User: What surface does this 73-residue minibinder cover on its target, a histidine phosphatase family protein from Gammaproteobacteria?

Target: MFCNHRNQNTMENSRELMLLRHGKSSWETPANDFDRDVTDKGKHHAEEIGLWLKQHQKTPDYVICSPARRAQITAEIVCQTLGIAKEDINYEHQLYNADVSDIFNTLKTCPPHSRRVLVVGHNPSIEIMVQQLSINQSISNIDRSEPIRPATLICFAIDKDWNELSPHSAKLTSITHGKYLS

Starting binder: HDFFLTRYDIKHMLRLAARGADLKIVLSVMRKRIKVHKEDIKELSGEEKELAEKRLKEALETLKIIEEMERAQ

The two are predicted to dock like this:
């Protein structure tokens, strides 16, 4: 068990990508979507995700976040729970209203040594990214009847460097819903 | 309300389709969200229900556009 994965310094080729949809937000208004905030429930669910990450020893070493208010607040709460300084959150405007290619391009710029990356973003981009990133067999096994709800964390195992990440190349390892954590 | 389609979500789906996202994936995601949006409407009343019904109509119109894009491939 332990000897084989230690022969290659297994940390060099094993990476984890964690995609988080921001917490539950206030109702749509005609005005400024960028500044639309999380609800108190959304903040609570974000805190639960942070606690889950801590409990499962999944503290990210690199955090990327959309600058939209609801994503910012979600990321800050998760990071605060994990003991990550909010100043260490890397904001990427292209994650707001992102195409799938914008998410791939953002990930390709991660430091090569980063092993566990958290991305805080939005639907529909995350929903589409999850399907497009999953190995084809994994898509049929995880094709759910409902969309990805707010404060849902989707984790993938990746055997590639960040700059080599491609569609249908990642193994889904967990889906965790902040709403259903105690 | 967790799956409520906003006007921004609907516009974003159309832009993804127009900019070369895999249309089968976009349609699958959109159909799932519309299904749950219809279920959520049943729990709403007043102004919230009216807004949700308006967004449903807009989402269905956008779905047709994306379906036509797929047929044209």
């Amino acid at each position: 068990m332990f000897c084989n994965h230690r022969n290659q310094n297994t940390m060099e080729n094993s990476r984890e990508l964690m995609l988080l949809r921001h917490g539950k937000s206030s109702w749509e208004t005609p005005a400024n979507d960028f500044d639309r905030d999380v609800t108190d429930k959304g903040k609570h669910h974000a805190e639960e995700i942070g606690l889950w990450l801590k409990q499962h020893q999944k503290t990210p070493d690199y955090v990327i976040c959309s600058p939209a208010r609801r994503a910012q607040i979600t990321a800050e709460i998760v990071c605060q729970t994990l003991g990550i300084a909010k100043e260490d959150i890397n904001y990427e405007h292209q994650l707001y209203n992102a195409d799938v290619s914008d998410i791939f391009n953002t990930l390709k710029t991660c430091p090569p040594h980063s092993r566990r990356v958290l991305v805080v973003g939005h639907n529909p981009s995350i929903e589409i990214m999850v399907q497009q990133l999953s190995i084809n067999q994994s898509i049929s096994n995880i094709d759910r009847s409902e969309p990805i709800r707010p404060a849902t964390l989707i984790c993938f195992a990746i055997d590639k460097d960040w700059n080599e990440l491609s569609p249908h190349s990642a193994k889904l390892t967990s889906i965790t819903h902040g709403k259903y954590l105690s | 309300h967790d799956f409520f389609l906003t006007r921004y979500d609907i516009k974003h789906m159309l832009r993804l389709a127009a900019r070369g996202a895999d249309l089968k994936i976009v349609l699958s995601v959109m159909r799932k969200r519309i299904k749950v949006h219809k279920e959520d409407i049943k729990e709403l009343s007043g102004e919230e229900k009216e807004l949700a019904e308006k967004r449903l109509k807009e989402a269905l119109e956008t779905l047709k556009i994306i379906e036509e894009m797929e047929r044209a491939q």

Model: It covers a patch of loops and helices. The binder's opening loop lies against target W27 and R149, its first helix crosses target N97, D99 and P124, its second meets target E127, I128 and P147, and its third reaches target W27 and E28. All structures and binding effects here are model predictions, not experimental findings.

User: Call the best design so far the incumbent. Binder R33 pairs with target E127, touches P147 and sits near R21, while binder R55 pairs with target E28. Which way does R33->I + R55->V shift affinity?

Model: Neither way; predicted affinity is about unchanged, so the start remains the incumbent. Both salt bridges go, but binder K32 picks up target E127. That, and less repulsion from target R21, may offset the losses.

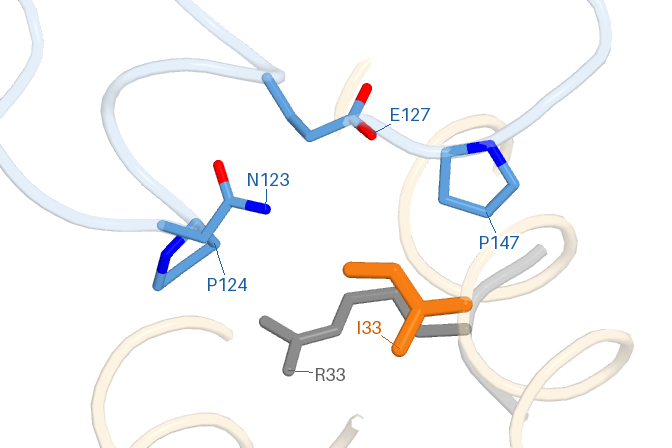
R33->I near target E127 and P147, with the old side chain gray, the new one orange and target residues blue. Each close-up shows one of several predicted models, with close polar atoms joined by dashes; the discussion ignores those that don't recur across predictions.

User: Binder H1, T6 and Y8 rest on target W27, E28 and D33, respectively. Does H1->E + T6->K + Y8->D raise binding?

Model: It doesn't; it lowers predicted binding. Binder K6 reaches target W27 but lies near R36, and binder D8 sits beside target D33. These like-charge pairings plausibly hurt, though neither is tested alone.

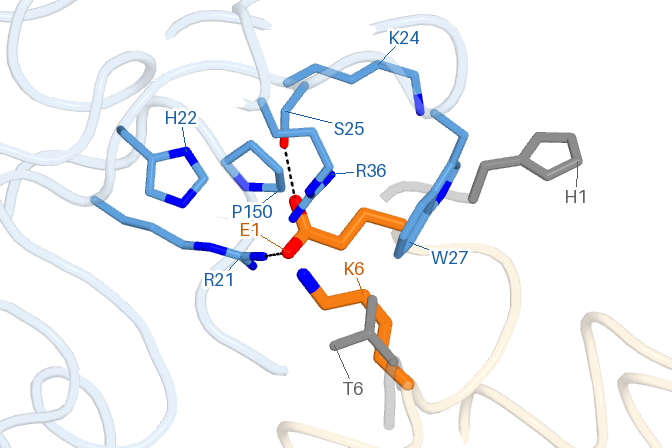
T6->K and H1->E with target K24, W27 and R36.

User: Binder M13 touches target P124, binder D22 grazes target Q132, and binder K35 has no stable contact. If I order M13->F + D22->N + K35->T, should I expect better or worse binding?

Model: Far better, by prediction, and this becomes the incumbent. Binder F13 stays on target P124, the other two remain peripheral, and binder R15 loses its salt bridge to target D99. An aromatic ring often sits well against proline, making F13 the likeliest contributor, but the three mutations aren't separated.

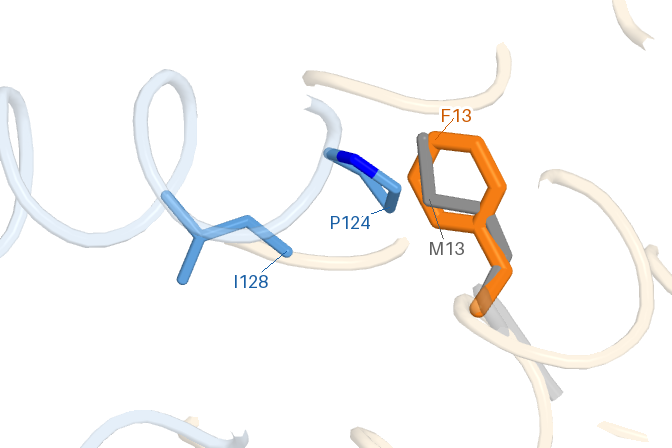
M13->F beside target P124 and I128.

User: Binder D9 brushes target N123 and P124, and binder R19 forms a salt bridge with target D99. Quick check on D9->G + R19->K: gain, loss, or wash?

Model: A large predicted loss. Binder K19 touches target D99 without the salt bridge, and binder R7 loses its own with target E28. Lysine's shorter reach and glycine's tendency to loosen helices could both contribute.

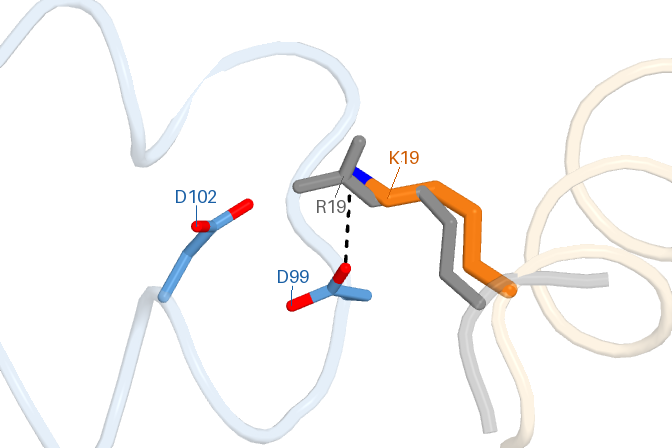
R19->K facing target D99 and D102.

User: Binder H1 now only skims target K24 and W27, as binder D9 does target N123 and P124. Is H1->F + D9->M tighter or looser than the incumbent?

Model: Neither; modelled affinity roughly matches, and the incumbent stays. Binder F1 settles on target W27, binder M9 on target N123 and P124, and binder Y8 gains target Y96 and N97. Binder R7 loses its bridge to target E28. The added contacts bring no clear benefit.

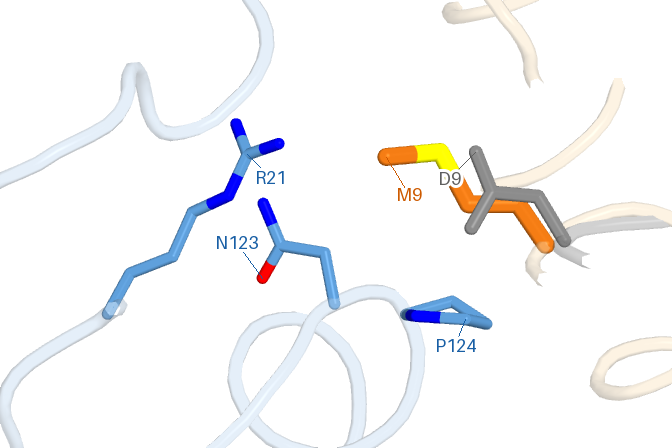
D9->M near target R21, N123 and P124.

User: Binder V29, in the second helix, lies against target E127 and I128. Is complex formation favoured or disfavoured by V29->I?

Model: Disfavoured, the prediction says. Binder I29 keeps both contacts and adds target Q131, so the contacts don't explain the drop. Isoleucine's particular shape may fit awkwardly.

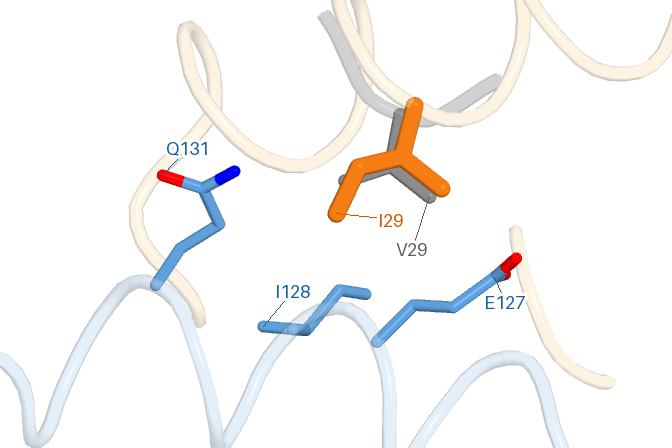
V29->I against target E127, I128 and Q131.

User: Back to binder D9, at the edge of target N123 and P124. In which direction does D9->G alone move affinity?

Model: Downward; predicted affinity drops. Binder G9 hardly reaches target P124, and binder R7 again loses its bridge to target E28. Glycine may destabilise the first helix. The drop is smaller than with R19->K included, suggesting that lysine carries its own cost.

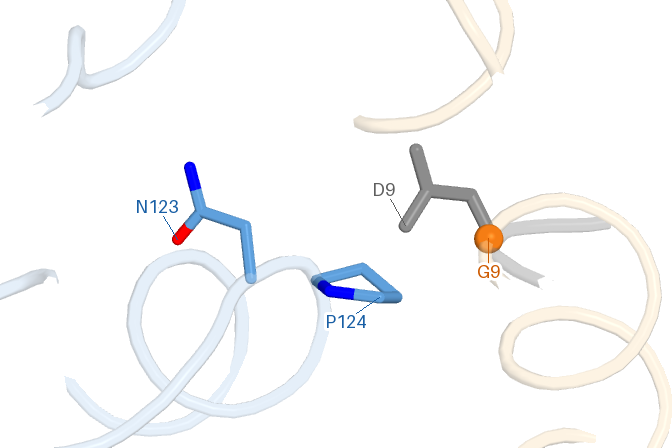
D9->G beside target N123 and P124.

User: Binder F4 leans on target W27, and binder L16 on target D99, P124 and I128. Say whether F4->L + L16->I raises binding.

Model: It does in the model, and both mutations join the incumbent. Binder L4 keeps target W27, while binder I16 adds target S125 to its contacts. Binder Y8 gains target Y96 and N97, although binder R7 loses its bridge to target E28. A snugger hydrophobic fit is plausible, from either mutation or both.

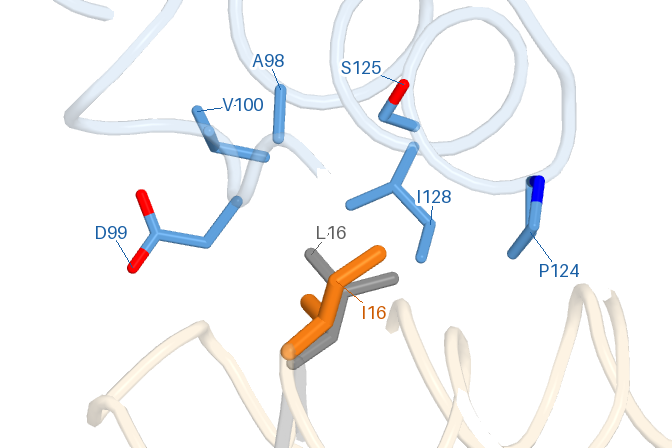
L16->I among target D99, P124, S125 and I128.

User: Binder H1 grazes target K24. Binder Y8 contacts target D33, Y96, N97 and H122, and binder H12 contacts target N97, A98 and P124. Would H1->Q + Y8->H + H12->S bind better or worse?

Model: Neither; it is predicted to be about the same and isn't kept. Binder H8 retains target D33 and Y96 and hydrogen-bonds to N97, while binder S12 keeps only target P124. Histidine may cover much of tyrosine's role.

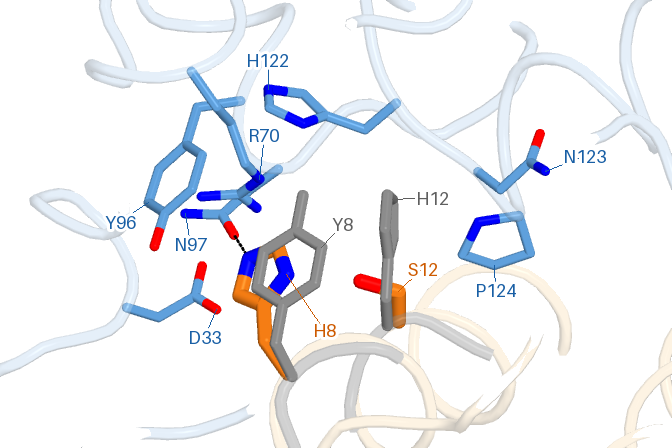
Y8->H and H12->S with target D33, Y96, N97 and P124.

User: Binder K32 hydrogen-bonds to the backbone of target I142, D143 and S145. Is K32->Q a gain, a loss, or a wash?

Model: A predicted wash, so lysine stays. Binder Q32 bonds to the backbone of target I142 and E146. This stretch seems to accept a neutral hydrogen-bonding side chain as readily as a charged one.

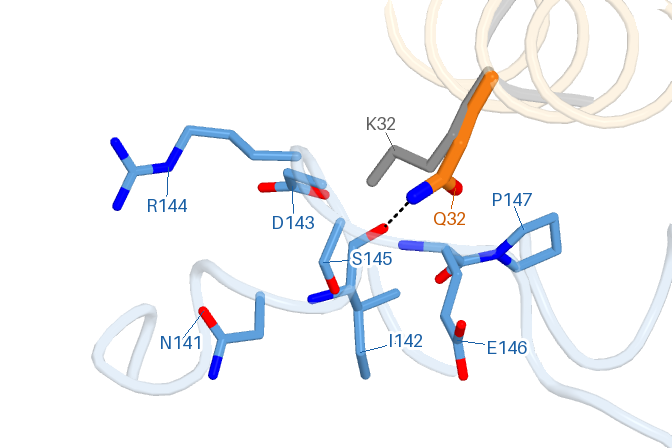
K32->Q along target residues N141 to P147.

User: Binder Y8 sits against target D33, Y96, N97 and H122, binder F13 covers target P124 and I128, and binder R55 pairs with target E28. Does Y8->D + F13->Q + R55->H favour or disfavour the complex?

Model: It strongly disfavours it in the prediction. The binder can't be placed reliably, so its new contacts are unknown. Replacing two interface aromatics with polar side chains probably removes important packing, though the blame can't be divided.

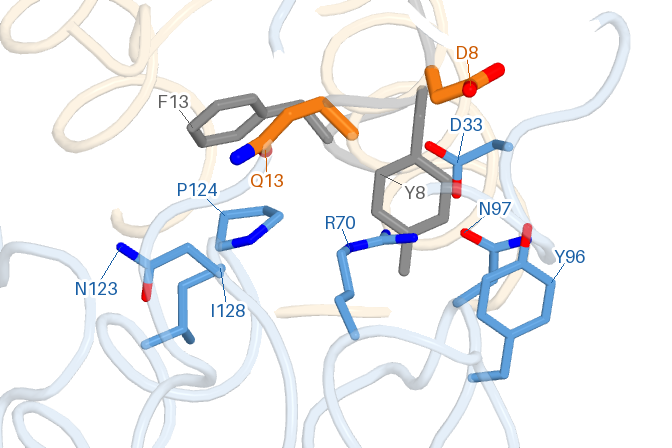
Y8->D and F13->Q with target D33, Y96, P124 and I128.

User: Binder D9 skims target N123 and P124, binder F13 meets target P124 and I128, and binder V29 meets target E127 and I128. Which way does D9->A + F13->G + V29->L shift affinity?

Model: Sharply downward, as computed. Binder A9 and G13 make only glancing contact, binder L29 adds target I142, and binder F3 and L4 lose their packing. Losing the phenylalanine ring and putting glycine in a helix are likely causes, though neither is isolated.

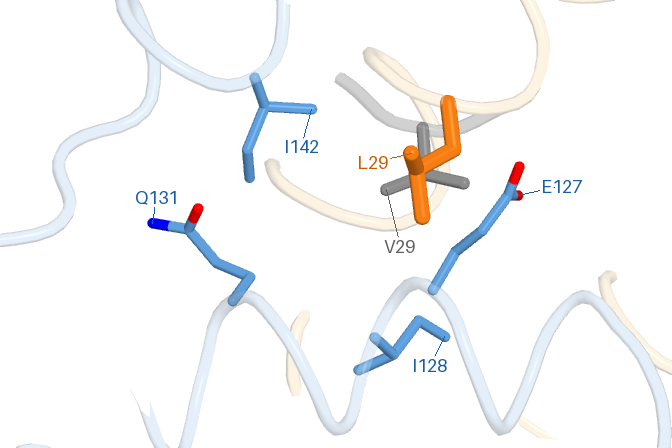
V29->L near target E127, I128 and I142.

User: With binder V29 resting on target E127 and I128, does V29->H raise binding?

Model: It doesn't; predicted binding is flat, and valine stays. Binder H29 adds target I142 and a hydrogen bond to Q131, while binder R33 loses its bridge to target E127. These changes may cancel, and size alone seems not to explain isoleucine's result.

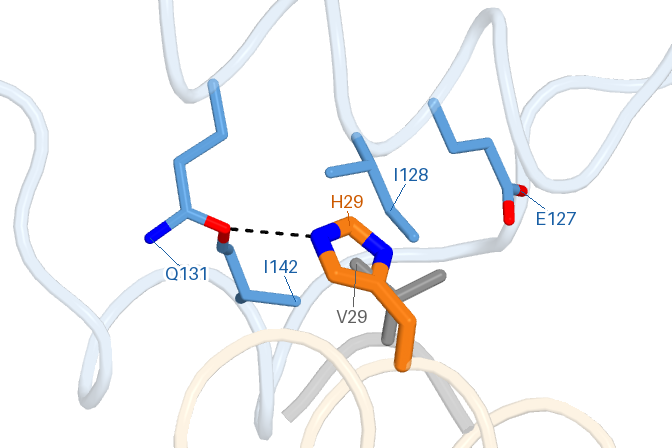
V29->H among target E127, I128, Q131 and I142.

User: Binder A21 sits in a loop without lasting target contact. Is the A21->Y variant tighter or looser?

Model: Neither; expected affinity is close to the incumbent's, which stands. Binder Y21 reaches target V100, but binder I16 slips off target P124. An extra contact at the rim apparently offers little net advantage.

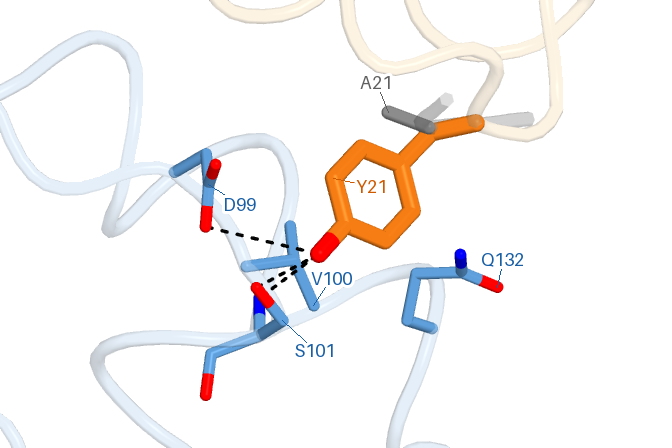
A21->Y near target D99, V100 and S101.

User: Binder L4 touches target W27, and binder R19 bridges to target D99 and D102. Before I order L4->E + R19->L, does it bind better or worse?

Model: Far worse, according to the prediction. Binder L19 touches target D99 but can't pair with either acid. Binder E4 pairs with target R21, while binder D2 and F3 lose contacts. Lost charge pairing and a displaced opening loop could both matter.

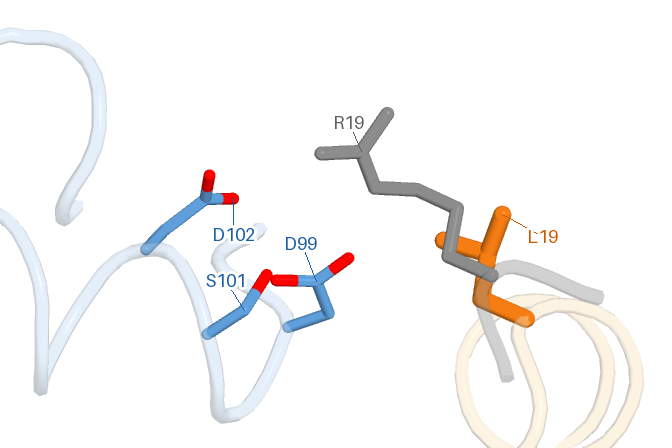
R19->L facing target D99, S101 and D102.

User: Binder D9 lightly touches target N123 and P124, and binder F13 spans target P124 and I128. D9->L + F13->V: gain, loss, or wash?

Model: A large computed loss. Both new side chains touch target P124, but binder V13 falls short of target I128, and binder I16 loses target P124. Valine may be too small to replace the ring, although leucine could share the blame.

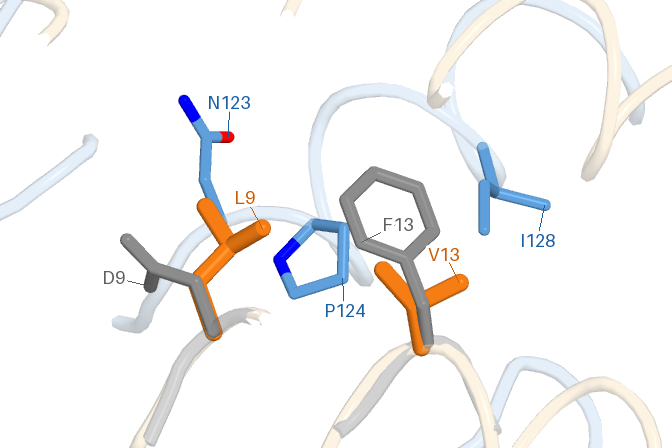
F13->V and D9->L beside target N123, P124 and I128.

User: Given binder D9's faint contact with target N123 and P124, is complex formation favoured or disfavoured by D9->E?

Model: Favoured in the model, and the mutation is kept. Binder E9 rests on target P124, and binder R7 regains its bridge to target E28, though binder Y8 loses target Y96 and N97. Glutamate keeps the charge while offering more reach and suiting a helix better, which may explain the gain.

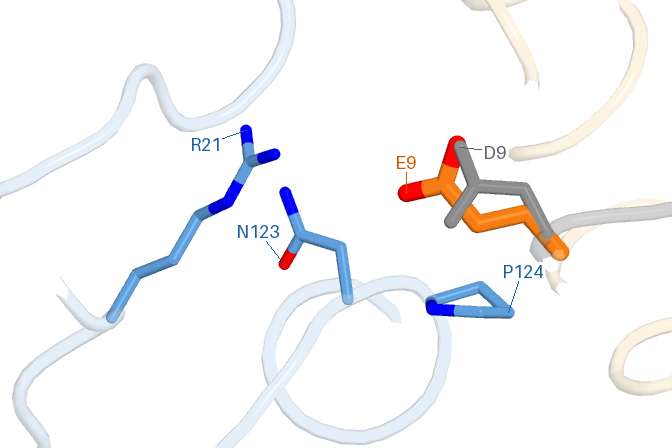
D9->E near target R21, N123 and P124.

User: Which design is best overall?

Model: The one carrying F4->L + D9->E + M13->F + L16->I + D22->N + K35->T. It is predicted to bind far better than the start, with a confidently modelled interface.

Final binder: HDFLLTRYEIKHFLRIAARGANLKIVLSVMRKRITVHKEDIKELSGEEKELAEKRLKEALETLKIIEEMERAQ

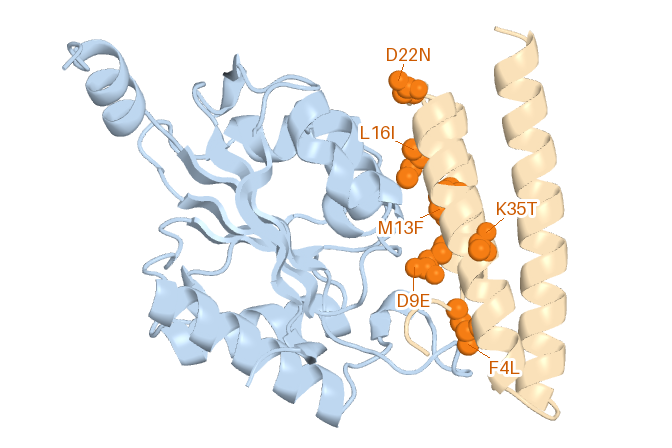
The final complex, with the target pale blue, the binder pale orange and side chains that differ from the start as orange spheres.

User: What does this target want from a binder?

Model: The predictions favour hydrophobic cover over target P124 and I128, supplied by an aromatic ring at binder position 13 and aliphatic side chains at 16 and 29. Around it, they favour binder E9 against target P124, binder R19 pairing with target D99 and D102, and a hydrophobic residue at binder position 4 on target W27. Several of these preferences rest on combined mutations. Binder positions 1, 12, 21 and 32 appear more tolerant.

The predictions argue against glycine in the binder's first helix, isoleucine at 29, and like charges beside target D33 or R36. Above all, they favour keeping binder F13 and R19, since every variant that replaces either is predicted to bind far worse.